# Varying a minibinder against a streptococcal PF06279 protein

The target is a PF06279 family protein from Streptococcus, or possibly one domain of it.

Target sequence: MYQVIRMYGDLEPWWFLDDWKDDIVKVSSFENYYEALRYYKKEWLSLYKCYPQYDSRSRIMTAFWNQKDQRWCEECGDFLQQYDSIALLKNWRNIPKKWYRPGYSRRYDKTCTHPKRHKIRRKLQD

Starting minibinder: SNYLSKQNVLLVIAKSKRLKEKVEKGEATSEDIIPKYNFFTIIAADMKYSEDKELVEKVKKSEEFKELYKFFEEEFKKLQ

Predicted starting complex, target first:
Amino acid sequence: MYQVIRMYGDLEPWWFLDDWKDDIVKVSSFENYYEALRYYKKEWLSLYKCYPQYDSRSRIMTAFWNQKDQRWCEECGDFLQQYDSIALLKNWRNIPKKWYRPGYSRRYDKTCTHPKRHKIRRKLQD
Amino acid sequence: SNYLSKQNVLLVIAKSKRLKEKVEKGEATSEDIIPKYNFFTIIAADMKYSEDKELVEKVKKSEEFKELYKFFEEEFKKLQ
Repeated sequence: MYQVIRMYGDLEPWWFLDDWKDDIVKVSSFENYYEALRYYKKEWLSLYKCYPQYDSRSRIMTAFWNQKDQRWCEECGDFLQQYDSIALLKNWRNIPKKWYRPGYSRRYDKTCTHPKRHKIRRKLQD
Repeated sequence: SNYLSKQNVLLVIAKSKRLKEKVEKGEATSEDIIPKYNFFTIIAADMKYSEDKELVEKVKKSEEFKELYKFFEEEFKKLQ
């Protein structure tokens, strides 16, 4: 059983930090992996149209954001970036590593003319 | 590293303070404690490879981070 989940909140979808399911806003379930992947791509394109920045990972997960979309976290004493995310899961876990798609690994900022590769070290900031 | 960021550090501290209160009240289980400890170990491992040296130094000097990490390490050991 495969899940394509939509998440919104403080964390990108790949952390699985405790209480991570609290950020889930939609679940779509599939018995067929390729049907799940087709649905993921459809939702991905919709999100792409709405956000200037994203980080797509080979495990078939993407976080989208706008830098303006931050919330004040009183207990943190700081603003937290909000992420609108999509992830494809197998039985509520990462897909097997052998199914990872390296061509999906990409970080993008529409204010830049070059889509960035995921984890370009010289691009990691503070 | 994907795990070490200012935001992830802030979140782990905030969430860990809340879980510590539950542990002290006897309201937490191994299902709460094990993932919390594991996330601390992931952050610690990521500090070794991070290019954000300023953030790494801030985390290493954070008494709050160190105290919470120690607390959950001890709780994890009790479950062994």

All structures and binding effects described here were predicted by computation, and none was measured.

## L11A

The binder's Leu11, in helix 1, lay against the target's Asp10, Leu11 and Leu80. With alanine there, computed binding went down. Ala11 reached only the target's Leu11, and although neighboring residues picked up contacts, the small side chain probably left this largely hydrophobic patch underfilled.

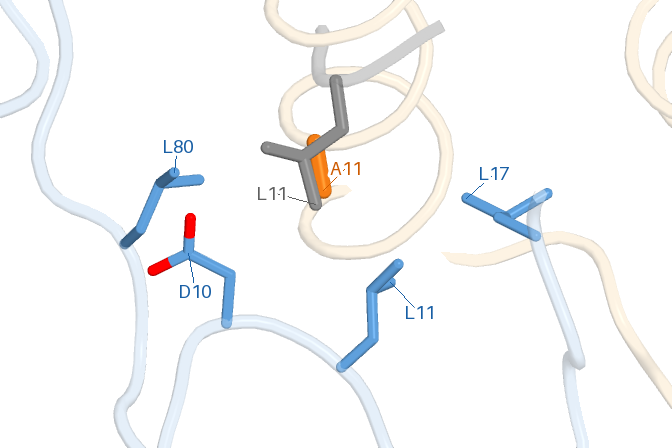
L11A beside target Asp10, Leu11, Leu17 and Leu80, with the old side chain gray, the new one orange and target residues blue. The close-ups each come from a single predicted structure, whose polar contacts are dashed; the description keeps to bonds found in a majority of the models.

## K15S

Lys15, one turn along the binder's helix, touched the target's Leu17. The serine variant scored level with the working design, still the starting sequence. Ser15 made no lasting contact, suggesting that the lysine contributed little at this stage.

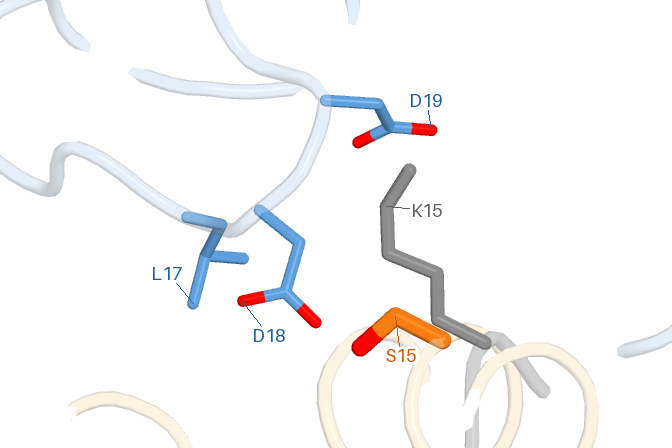
K15S near target Leu17, Asp18 and Asp19.

## N8W

Asn8 of the binder's helix 1 rested on the target's Trp15. Tryptophan was predicted to be neutral and was not kept. The binder shifted, Trp8 met the target's Trp15 and Leu17, and the binder's Val12 also reached Leu17, but the added hydrophobic contact brought no net gain.

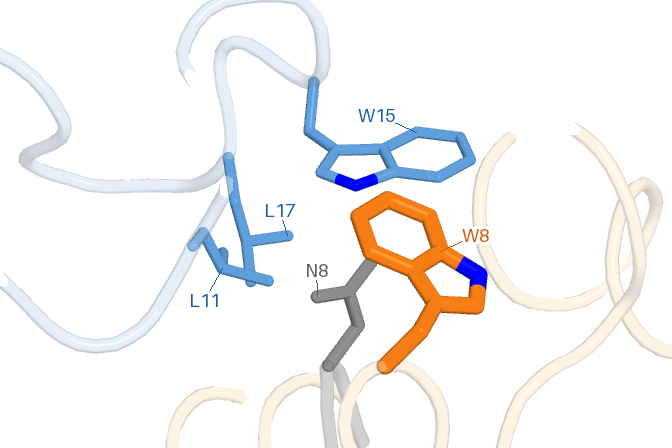
N8W with target Leu11, Trp15 and Leu17.

## E51S

Glu51, in a binder loop, had no persistent contact with the target. Replacing it with serine left computed binding essentially unchanged. Ser51 also stayed clear, consistent with a position outside the interface.

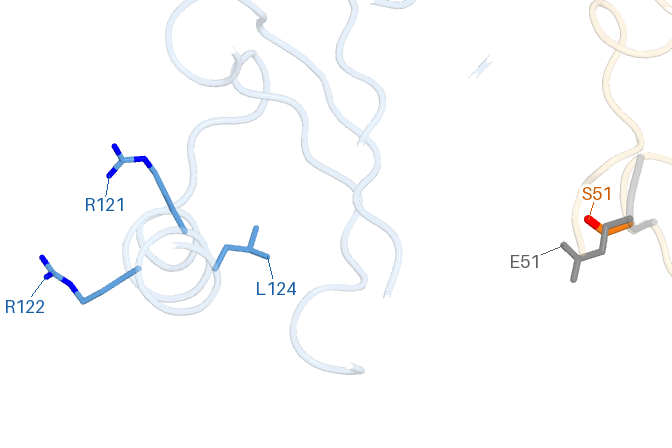
E51S with target Arg121, Arg122 and Leu124.

## Q7E

The binder's Gln7, in helix 1, hydrogen-bonded to the backbone of the target's Asp10 and Gln81 and nestled against Leu80 and Gln81. The glutamate variant scored far below the working design and could not be placed reliably on the target. Glutamate has nearly the same shape, but it cannot donate the amide's hydrogen bonds, and its charge was probably unwelcome near Asp10.

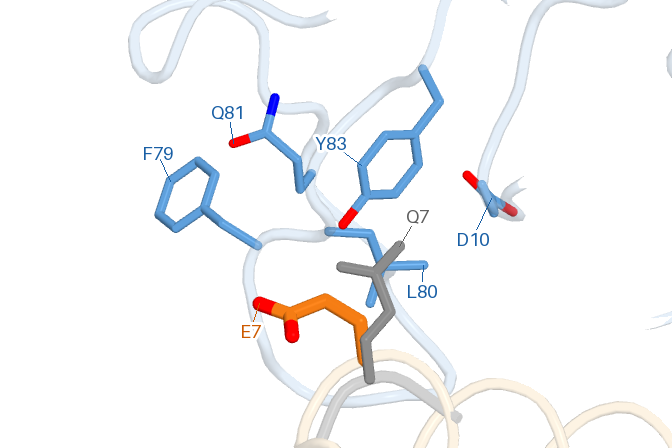
Q7E laid onto the earlier design's pose, with target Asp10, Phe79, Leu80, Gln81 and Tyr83.

## L11Q

Glutamine replaced the binder's Leu11, which contacted the target's Asp10, Leu11 and Leu80. Computed binding fell sharply, and no dependable binding geometry emerged. A polar amide between leucines was apparently costlier than the gap left by alanine.

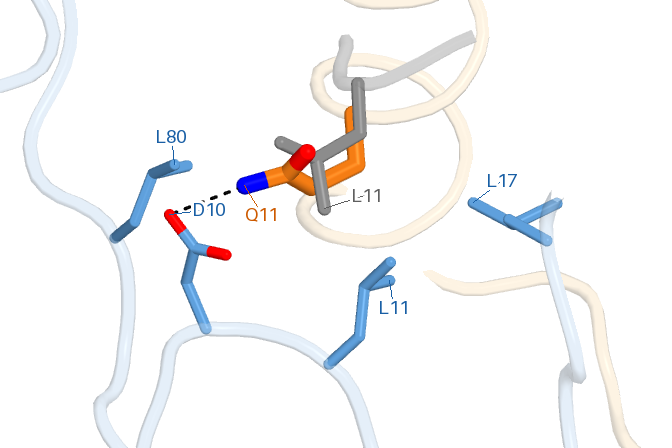
L11Q with target Asp10, Leu11, Leu17 and Leu80.

## Q7L

Leucine took the place of the binder's Gln7, the hydrogen-bond partner of the target's Asp10 and Gln81 backbone. The replacement was predicted to be strongly deleterious, leaving the binder's position uncertain. Leucine might suit the target's Leu80, but its side chain cannot hydrogen-bond.

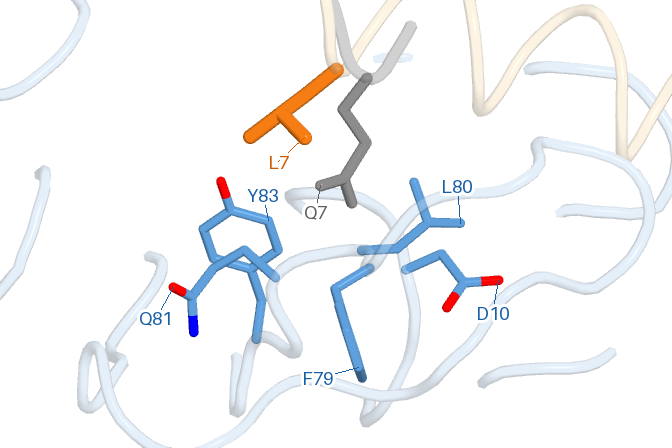
Q7L with target Asp10, Phe79, Leu80, Gln81 and Tyr83.

## P35I+A44V

Neither Pro35 nor Ala44, both in the binder's helix 2, consistently touched the target. With isoleucine and valine there, the variant was predicted to bind more tightly and became the working design. Neither new residue made a steady target contact, though the binder's Val12 now met the target's Leu17. Removing a proline may have steadied the helix, but the two replacements were never tested separately.

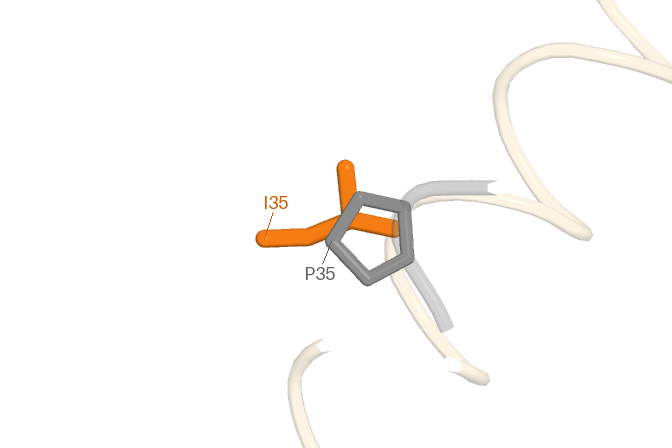
P35I, with no target residue close enough to be drawn.

## Q7E on the P35I+A44V background

The binder's Gln7, still bonded to the target's Asp10 and Gln81 backbone, was again changed to glutamate. Computed binding dropped steeply, with no trustworthy placement of the binder. The changes in helix 2 evidently could not make up for losing the amide.

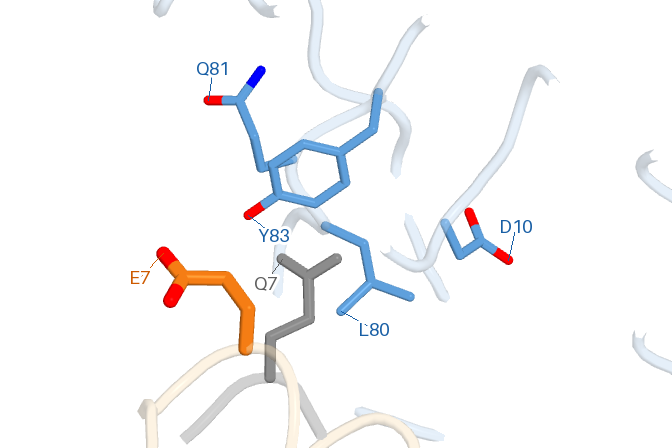
Q7E with target Asp10, Leu80, Gln81 and Tyr83.

## N8K

The binder's Asn8, lying on the target's Trp15, became lysine. This variant scored below the working design. Lys8 still touched Trp15, while the binder's Lys15 lost a contact with the target's Asp18. Since bulky tryptophan had been tolerated, charge is a likelier cause than size, though the contacts do not settle it.

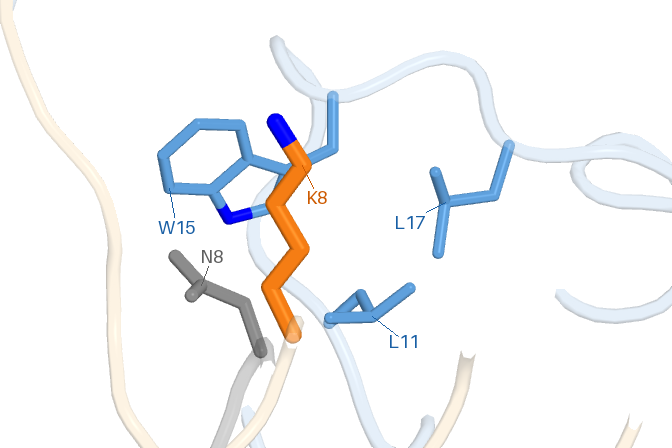
N8K with target Leu11, Trp15 and Leu17.

## Q7A

Alanine truncated the binder's Gln7, which had engaged the target's Asp10, Leu80 and Gln81. The variant was predicted to bind more weakly. Ala7 only grazed the target's Asp10, Leu11 and Leu80. The penalty was milder than with glutamate or leucine, perhaps because alanine gave up the hydrogen bonds without forcing an ill-suited group into the site.

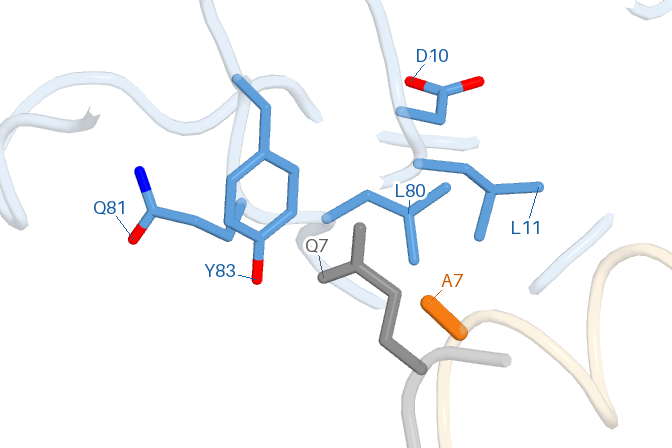
Q7A with target Asp10, Leu11, Leu80, Gln81 and Tyr83.

## Y3D

Tyr3, in the binder's N-terminal loop, leaned on the target's Arg57 in the working design. Aspartate was predicted to be neutral and was not adopted. Asp3 formed a salt bridge with Arg57, which may simply have offset the lost ring contact.

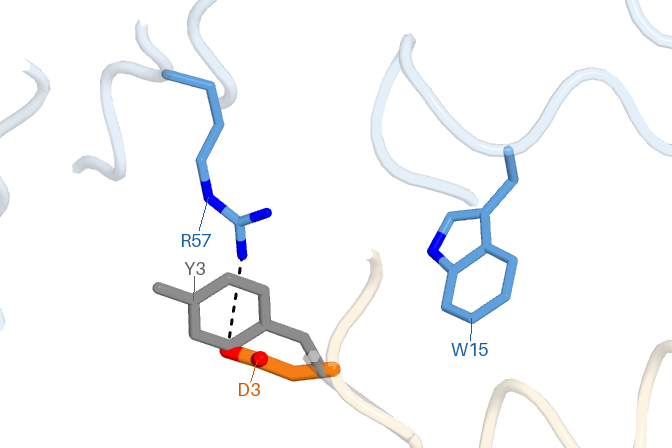
Y3D with target Trp15 and Arg57.

## F39Y

Phe39 in the binder's helix 2 sat against the target's Leu17. Tyrosine scored about the same, so phenylalanine stayed. Tyr39 touched the target's Trp15 and Leu17 and hydrogen-bonded to the Trp15 backbone. The new bond may have done no more than repay the cost of taking a hydroxyl out of water.

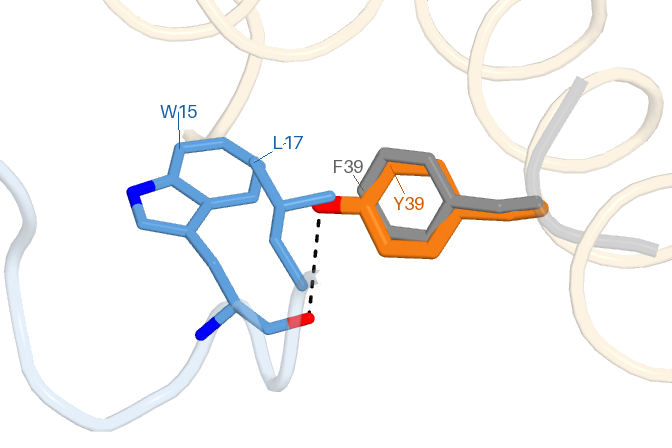
F39Y with target Trp15 and Leu17.

## Q7K

Lysine was substituted for the binder's Gln7, which bridged the backbone of the target's Asp10 and Gln81. Computed binding went far down, and the complex had no reliable arrangement. Lysine can donate hydrogen bonds but cannot accept them, and it was probably too long and too charged to mimic the amide.

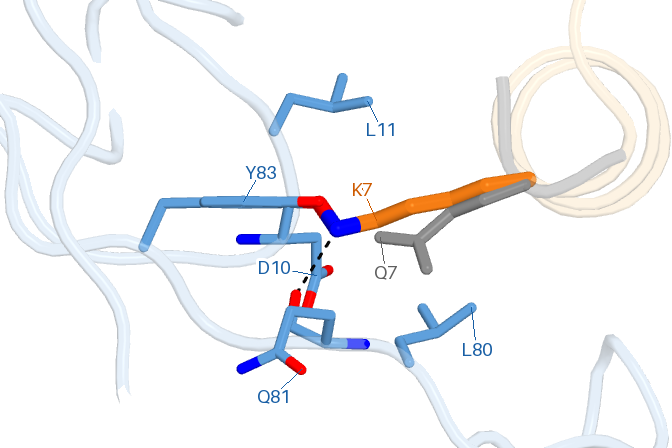
Q7K with target Asp10, Leu11, Leu80, Gln81 and Tyr83.

## Q7L on the P35I+A44V background

Leucine again replaced the binder's Gln7 and its links to the target's Asp10 and Gln81. The variant scored far below the working design. The binder docked differently, with Leu7 against the target's Glu75 and Cys76, which suggests that glutamine helped set its orientation.

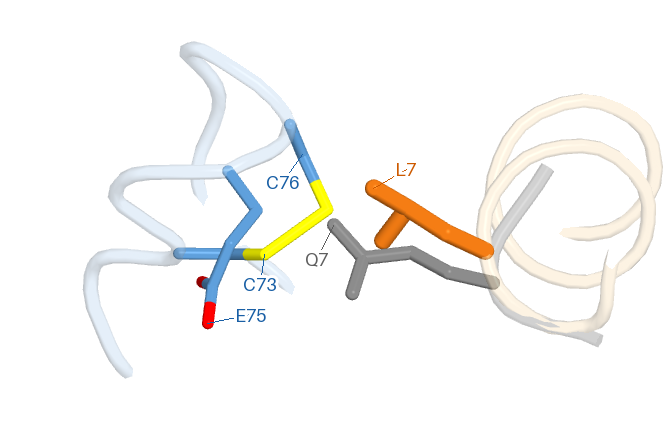
Q7L with the old binder laid onto the new pose, beside target Cys73, Glu75 and Cys76.

## A14K

Ala14 in the binder's helix 1 touched the target's Glu75. With lysine there, computed binding went up, and the replacement joined the working design. Lys14 kept that contact but came close to the target's like-charged Arg71. The binder's Leu10 gained the target's Leu80, while its Leu11 lost Leu80 and its Val12 lost Leu17. These contacts do not clearly explain the gain, though a positive charge plausibly suited the acidic surroundings.

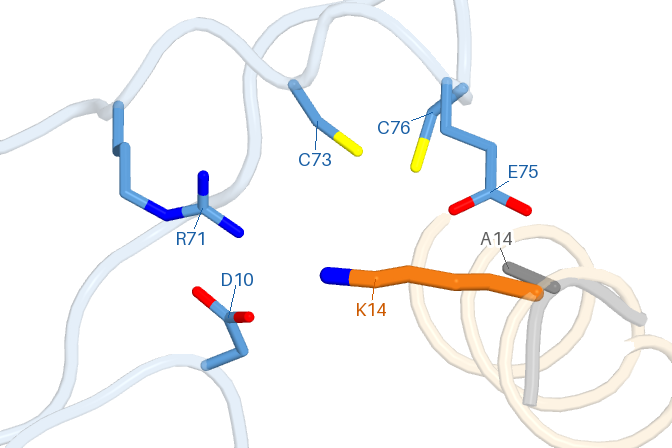
A14K with target Asp10, Arg71, Cys73, Glu75 and Cys76.

## N2L+L10S

The binder's Asn2, in the N-terminal loop, brushed the target's Trp15, and its Leu10, in helix 1, lay across Cys76, Asp78 and Leu80. Leucine and serine at these respective positions were together predicted to be strongly deleterious. Leu2 skimmed the target's Trp15 and Asp126, and Ser10 retained only Cys76. New polar contacts, including a salt bridge from the binder's Lys14 to the target's Asp10, did not compensate. Lost packing at position 10 is a plausible cause, but neither replacement was tested alone.

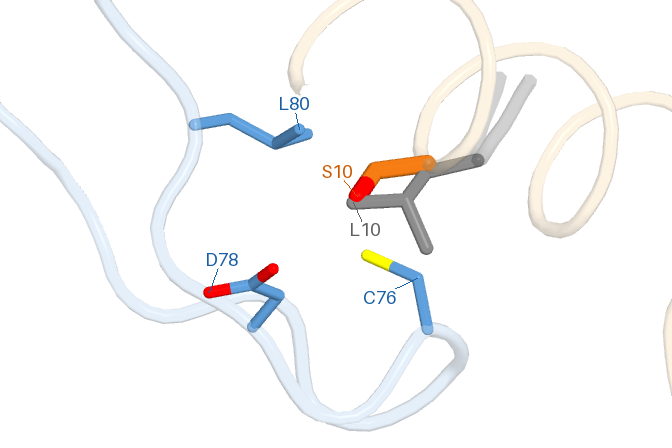
L10S with target Cys76, Asp78 and Leu80.

## K36I

Lys36 in the binder's helix 2 formed a salt bridge with the target's Asp18. The isoleucine variant scored above the working design and was carried forward. Ile36 itself hardly reached the target's Leu17. Elsewhere, the binder's Lys14 moved away from the target's Arg71, paired with Asp10 and touched Cys73. Its Lys15 traded a hydrogen bond to the target's Asp18 backbone for contact with Asp19, and its Asn8 left Trp15. The benefit may therefore have been indirect, arising from a reseated interface.

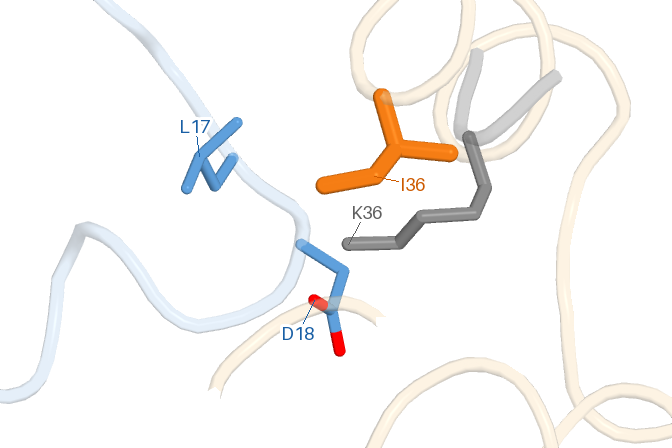
K36I with target Leu17 and Asp18.

## K15L+R18F

In the binder's helix 1, Lys15 now touched the target's Leu17 and formed a salt bridge with Asp19, while Arg18 paired with Glu75. With leucine at 15 and phenylalanine at 18, the variant was predicted to bind far more weakly and had no convincing docked position. Facing acidic residues with hydrophobic ones probably hurt, although the effect cannot be assigned to either replacement, and serine had earlier been tolerated at 15.

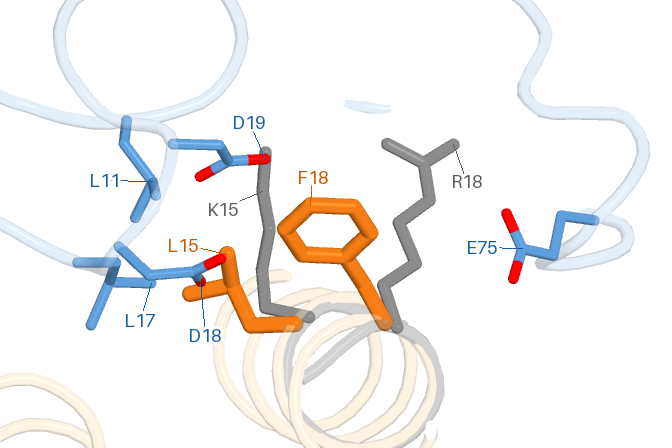
K15L+R18F laid onto the earlier design's pose, with target Leu11, Leu17, Asp18, Asp19 and Glu75.

## The final design and what the target favors

The best design carried A14K+P35I+K36I+A44V. It scored far above the starting minibinder, and its interface was predicted with confidence.

Final sequence: SNYLSKQNVLLVIKKSKRLKEKVEKGEATSEDIIIIYNFFTIIVADMKYSEDKELVEKVKKSEEFKELYKFFEEEFKKLQ

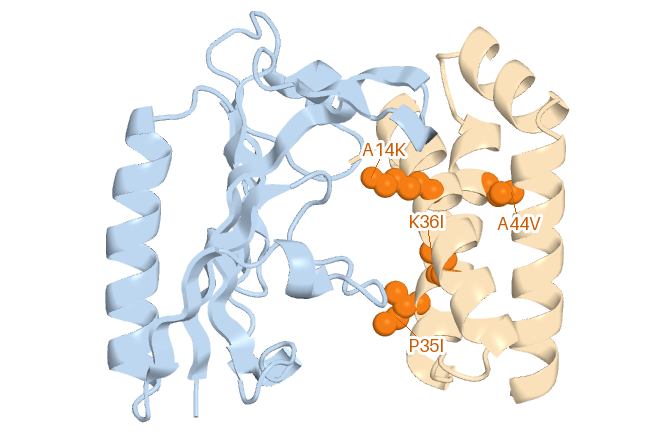
The final complex, with the target pale blue, the binder pale orange and side chains that differ from the start as orange spheres.

Most clearly, the predictions favor glutamine at binder position 7, hydrogen-bonded to the backbone of the target's Asp10 and Gln81. Every alternative tried lowered computed binding. Beside it they favor leucine at 11, against the target's Asp10 and Leu11, and probably leucine at 10, across Cys76, Asp78 and Leu80. In the final model, the binder's Ile35 covered the target's Phe16 and Leu17, and its Phe39 met Leu11, Trp15 and Leu17. Tyrosine also served at 39, and isoleucine was preferred to lysine at 36.

Around this core, the predictions favor positive side chains facing the target's acidic residues. The binder's Lys6, Lys14, Lys15, Arg18 and Lys22 paired with the target's Asp78, Asp10, Asp19, Glu75 and Asp18, respectively, and its Glu31 formed an opposite pairing with Arg93. Of these, only Lys14 showed a predicted benefit on its own.

The changes to avoid, on these predictions, are replacing the binder's Gln7, putting a small or polar residue at 11, placing lysine at 8, and making 15 and 18 hydrophobic together. Extra contacts at 3, 8 or 39 did not by themselves raise computed binding.